Mutating a minibinder against a Bacillaceae galectin

A phenylalanine on a strand near the start of the target, a galectin from Bacillaceae, lay where two helices of a 92-residue minibinder crossed its surface. Around it spread more aromatic rings, mixed with aliphatic and charged side chains. The structures and binding effects described here were computed, not measured, and could be mistaken.

Target sequence: MLTEADAFRKDGFITVVLFGRLPTPCDEVVVLGYYPANEFGPARVFLREGRKPGMENMFCIQTLGKIWSINRIIPDRYSPIVEIYINDQLVREIRVIEFTELGFHNLH

Starting binder: MQEILERLARQVEETTDEAELRKLAQTLAEILRAMEPQAETREGLEVALKFFSVLLDAQQKVVKLEPDAELDELSSQVTRTYYRRMLRAQAQ

The binder met the target through its third and fourth helices and the loop between them. Each mutant was compared with the working design, meaning the best one up to that point.

With binder Tyr83 changed to Val, the modelled complex seemed about as tightly bound as before. From the fourth helix, the tyrosine had rested against target Asp6, Phe8 and Ile97. Valine no longer reached Ile97 but kept the others, suggesting that a smaller hydrophobic group could serve here. The working design retained tyrosine.

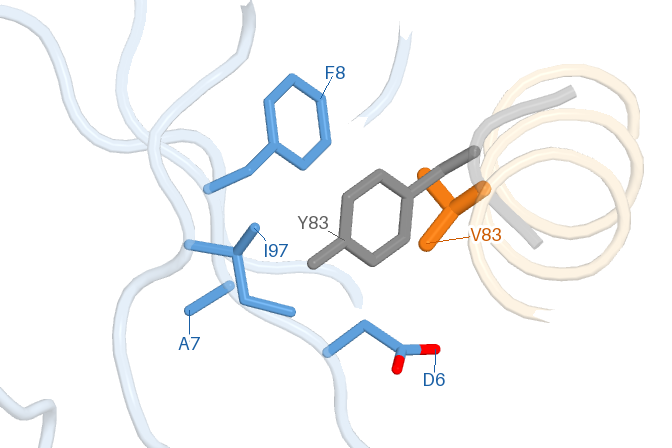
Binder Tyr83 to Val, with the old side chain in gray, the new in orange, and target Asp6, Ala7, Phe8 and Ile97 in blue. In every panel, a dashed line is a polar contact in that particular model; the discussion ignores those that don't recur across predictions.

The Ser76 to Trp mutant's predicted engagement with the target faded sharply. This fourth-helix serine had only grazed target Val17, Phe19, Ser69, Ile70 and Asn71. The mutant could not be placed reliably on the target, perhaps because the gap was too narrow for an indole ring.

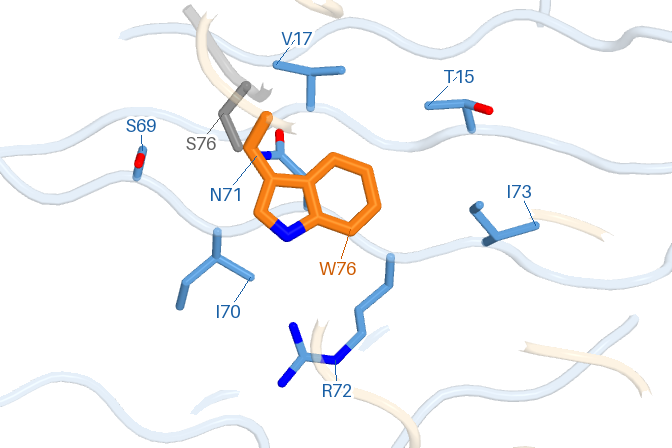
Ser76 to Trp, near target Val17, Ser69, Ile70 and Asn71.

With Leu56 to Phe in place, computed binding was far weaker than for the working design. The third-helix leucine had nestled among target Phe8, Lys10 and Phe99. No trustworthy bound arrangement emerged for the mutant, so a rigid ring probably fitted poorly, despite the aromatic neighbors.

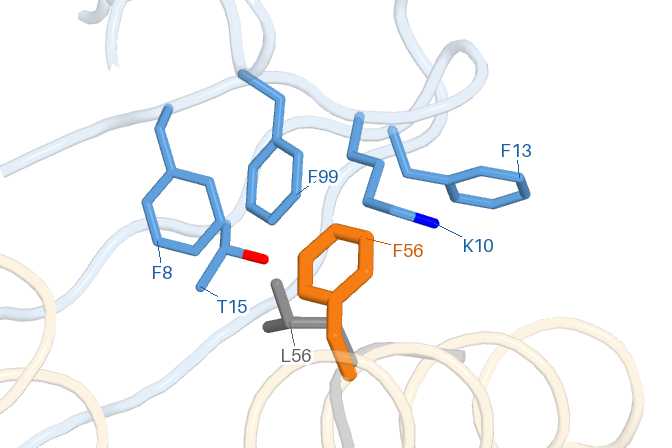
Leu56 to Phe, among target Phe8, Lys10 and Phe99.

Next came Arg80 to Phe, which gave a looser predicted binder. On the fourth helix, arginine had lain against target Glu4 and Phe19 while forming a salt bridge with Glu4. Phenylalanine kept that packing and added target Val17, but this apparently did not repay the lost charge pairing.

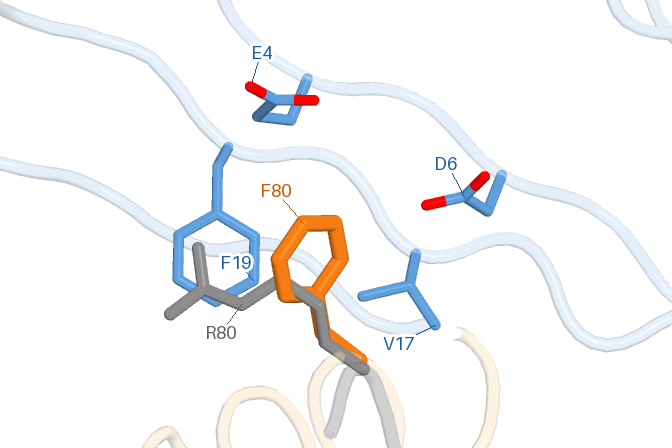
Arg80 to Phe, beside target Glu4, Asp6, Val17 and Phe19.

The Arg84 to Glu mutant was modelled as a worse binder than the working design. One helical turn beyond Arg80, this arginine had formed salt bridges with target Glu4 and Asp6. Glutamate put a negative charge beside those acids, likely turning attraction into repulsion.

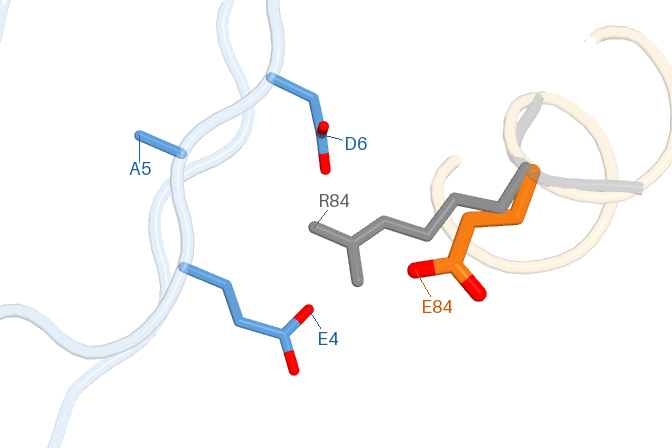
Arg84 to Glu, facing target Glu4, Ala5 and Asp6.

With Ser76 changed to His, the computed complex seemed much more loosely bound. Where serine had skimmed the target's strands, histidine, like tryptophan, left no dependable model of the complex. Even a smaller ring appeared to be too much for this space.

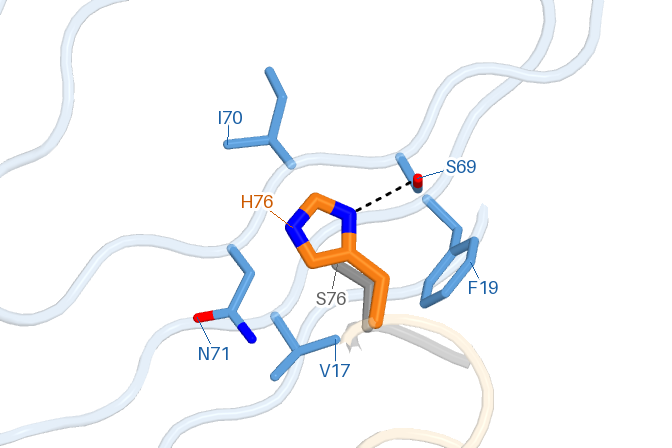
Ser76 to His, near target Val17, Phe19, Ser69 and Asn71.

The Leu87 to Glu mutant's hold on the target was predicted to weaken. Late in the fourth helix, leucine had just brushed target Ile97, and glutamate found no lasting partner. So light a contact explained little, though a charge may have been unwelcome beside a hydrophobic patch.

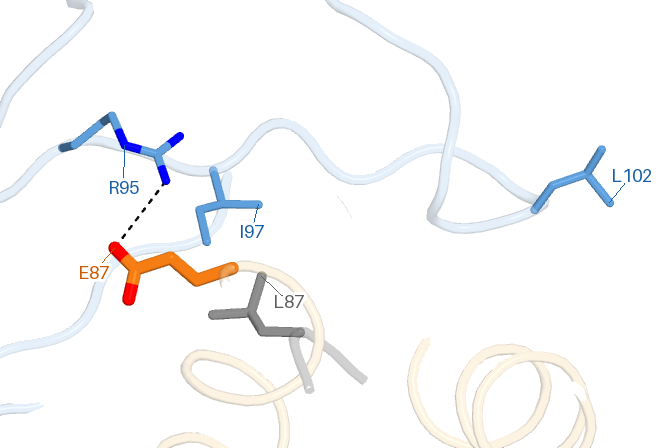
Leu87 to Glu, with target Arg95, Ile97 and Leu102.

With Tyr83 to His in place, predicted binding was weaker. Histidine stayed against target Asp6 and Phe8 and lost Ile97. Valine had given up Ile97 without a clear penalty, so the likelier cause was histidine's more polar ring lying against target Phe8.

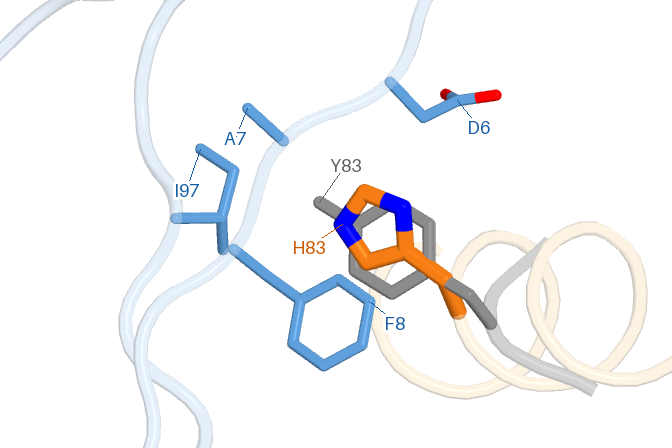
Tyr83 to His, beside target Asp6, Phe8 and Ile97.

Changing Gln60 to Ile produced a far tighter predicted binder. The third-helix glutamine had hydrogen-bonded to the backbone of target Lys10 and leaned on target Phe13. Isoleucine gave up the hydrogen bond and packed against both residues. A nonpolar side chain plausibly suited the aromatic ring and the lysine's carbon chain better, and it is cheaper to remove from water than an amide. This mutant became the working design.

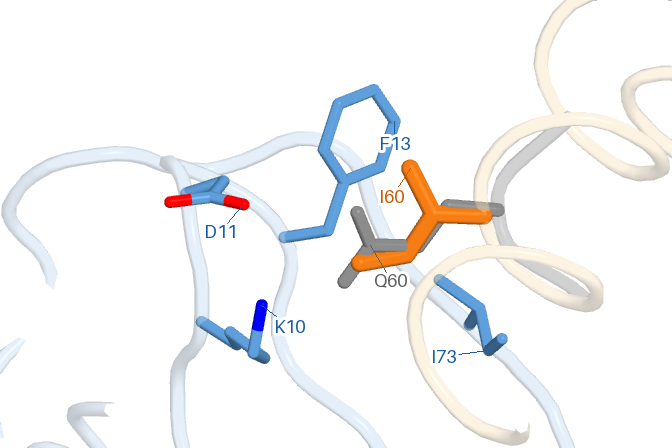
Gln60 to Ile, among target Lys10, Asp11, Phe13 and Ile73.

The Lys64 to Leu mutant was computed to be a worse binder than this new working design. At the end of the third helix, either side chain touched target Phe13, but in the mutant, binder Ile60 lost its contact with target Lys10. The branched leucine may have disturbed its neighbor's fit.

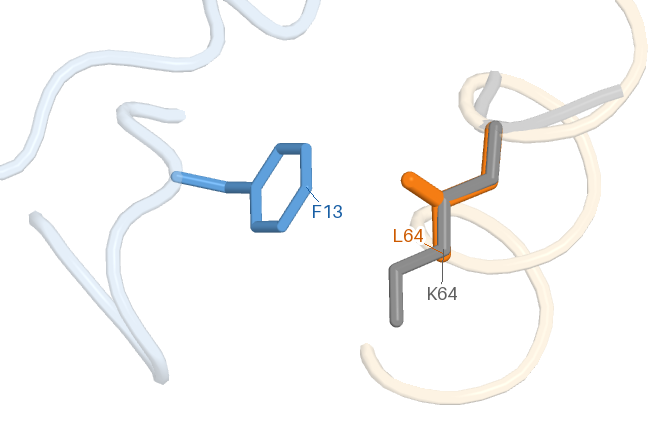
Lys64 to Leu, next to target Phe13.

With Arg84 changed to Gly, the modelled complex seemed more loosely bound. The salt bridges to target Glu4 and Asp6 vanished, and glycine offered nothing in their place. Glycine can also destabilize a helix, but together with the glutamate result, this pointed to the value of a positive charge here.

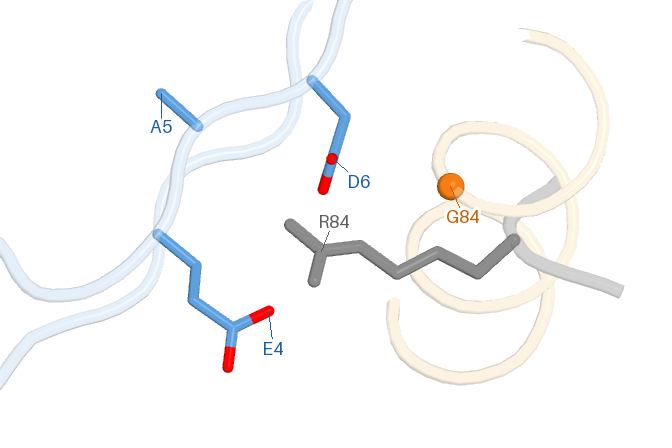
Arg84 to Gly, facing target Glu4, Ala5 and Asp6.

When Arg80 to Phe was tried again, now alongside Ile60, predicted engagement faded. The ring touched target Glu4, Asp6, Val17 and Phe19, but could not reproduce arginine's salt bridge to Glu4. Broader packing again seemed a poor trade beside these acids.

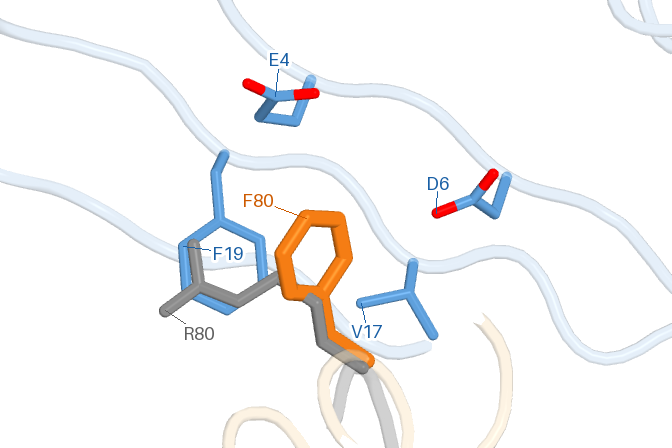
Arg80 to Phe, with target Glu4, Asp6, Val17 and Phe19.

With Ser75 to Leu in place, computed binding was about the same. The fourth-helix serine had scarcely reached target Asn71, whereas leucine settled against it. Other contacts shifted in both directions: binder Glu66 gained a salt bridge to target Arg72, for example, while binder Lys64 left target Phe13. These changes may have cancelled out, and the mutation was not kept.

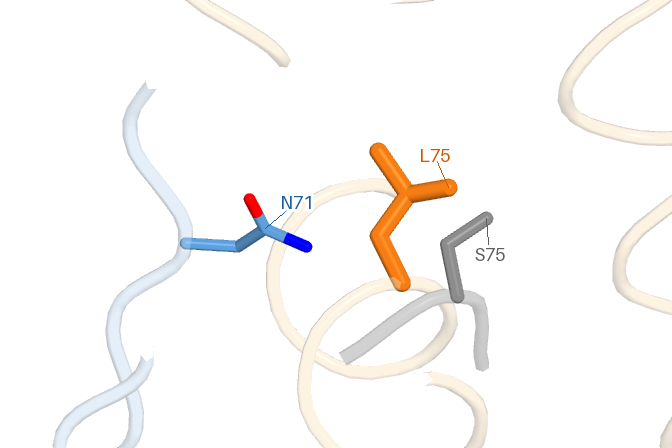
Ser75 to Leu, next to target Asn71.

The next mutation, binder Leu71 to Phe, gave a tighter predicted binder. In the loop between the two helices, both side chains lay against target Asn71 and Ile73. With phenylalanine, binder Val63 also met target Phe13, and binder Ser76 and Gln77 met target Phe19. The broader ring may have helped seat the helices on either side. It joined Ile60 in the working design.

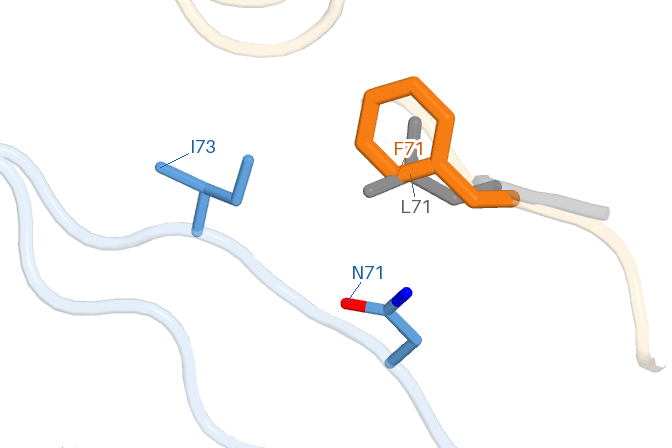
Binder Leu71 to Phe, beside target Asn71 and Ile73.

The Phe71 to Ile mutant was expected to be a worse binder than the working design. Isoleucine held on to target Asn71 but lost Ile73, which both leucine and phenylalanine had reached. Binder Ser76 also traded target Phe19 for Asn71. A side chain that branches close to the backbone probably had a less suitable shape for spanning this patch.

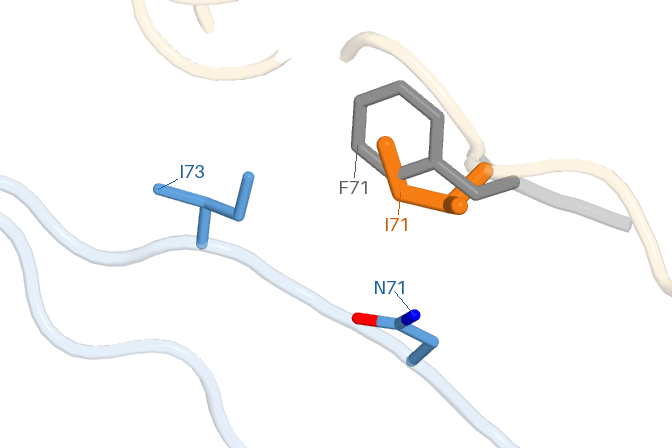
Binder Phe71 to Ile, beside target Asn71 and Ile73.

With binder Glu73 changed to Ala, the predicted complex seemed about as tightly bound. Early in the fourth helix, either residue made only glancing contact with target Ser69, suggesting a peripheral position. A new hydrogen bond from binder Ser75 to target Asn71 brought no clear benefit, and glutamate stayed.

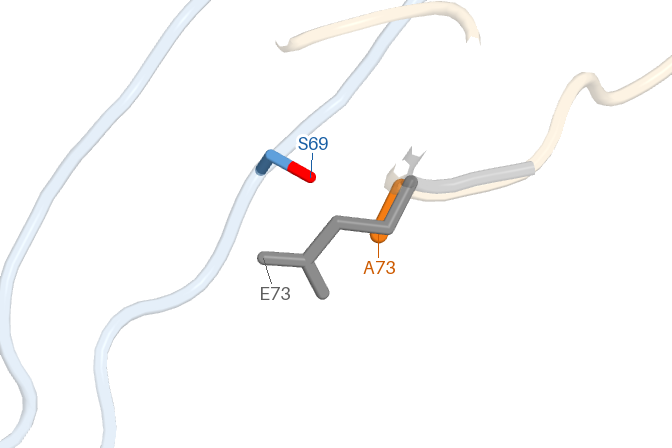
Binder Glu73 to Ala, near target Ser69.

The Arg80 to Trp mutant's modelled engagement with the target weakened. Tryptophan covered target Glu4, Val17 and Phe19 and hydrogen-bonded to Asp6. However, the salt bridge to Glu4 was gone, and binder Ser76 came away from target Phe19. As with phenylalanine, a neutral ring apparently could not stand in for arginine.

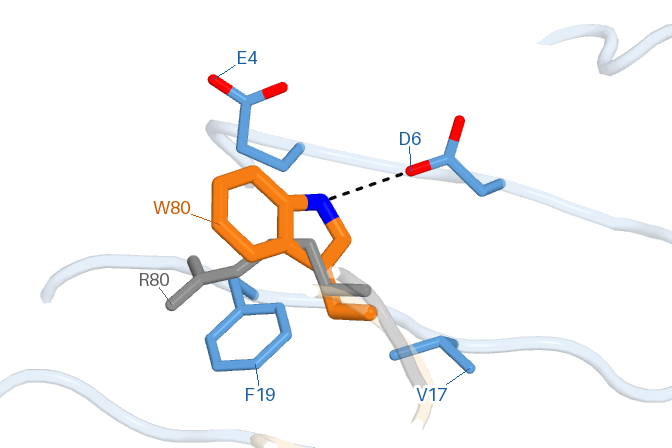
Arg80 to Trp, among target Glu4, Asp6, Val17 and Phe19.

The best design overall carried Gln60 to Ile and Leu71 to Phe. It was predicted to bind far better than the starting design, and its interface was modelled with confidence.

Final binder: MQEILERLARQVEETTDEAELRKLAQTLAEILRAMEPQAETREGLEVALKFFSVLLDAQIKVVKLEPDAEFDELSSQVTRTYYRRMLRAQAQ

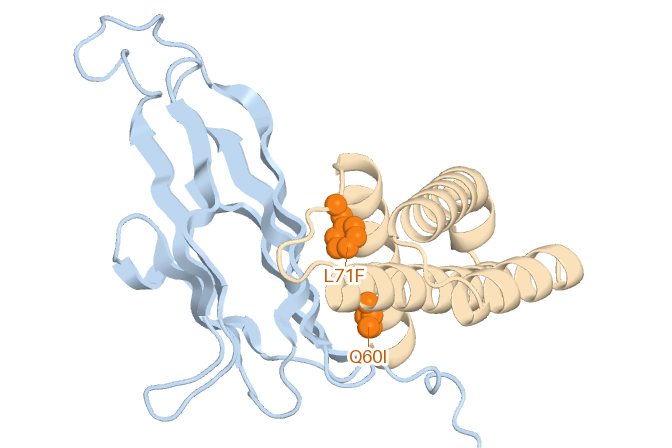
The final complex, with the target in pale blue, the binder in pale orange, and the side chains that differ from the start as orange spheres.

Against this target, the predictions favored hydrophobic side chains of particular shapes. These were isoleucine at binder position 60 against target Lys10 and Phe13, phenylalanine at 71 against target Asn71 and Ile73, and leucine at 56 among target Phe8, Lys10 and Phe99. Binder position 83 accepted tyrosine or valine over target Phe8. Beside the target's acidic Glu4 and Asp6, the predictions favored arginines at binder positions 80 and 84, and they preferred a small serine at 76.

The changes to avoid in the binder, by these predictions, were rings at 56 or 76, loss of positive charge at 80 or 84, leucine at 64, isoleucine at 71, histidine at 83 and glutamate at 87. Extra bulk alone was no guide: the favored design fitted the target's nonpolar patches closely while keeping its salt bridges to the acidic ones.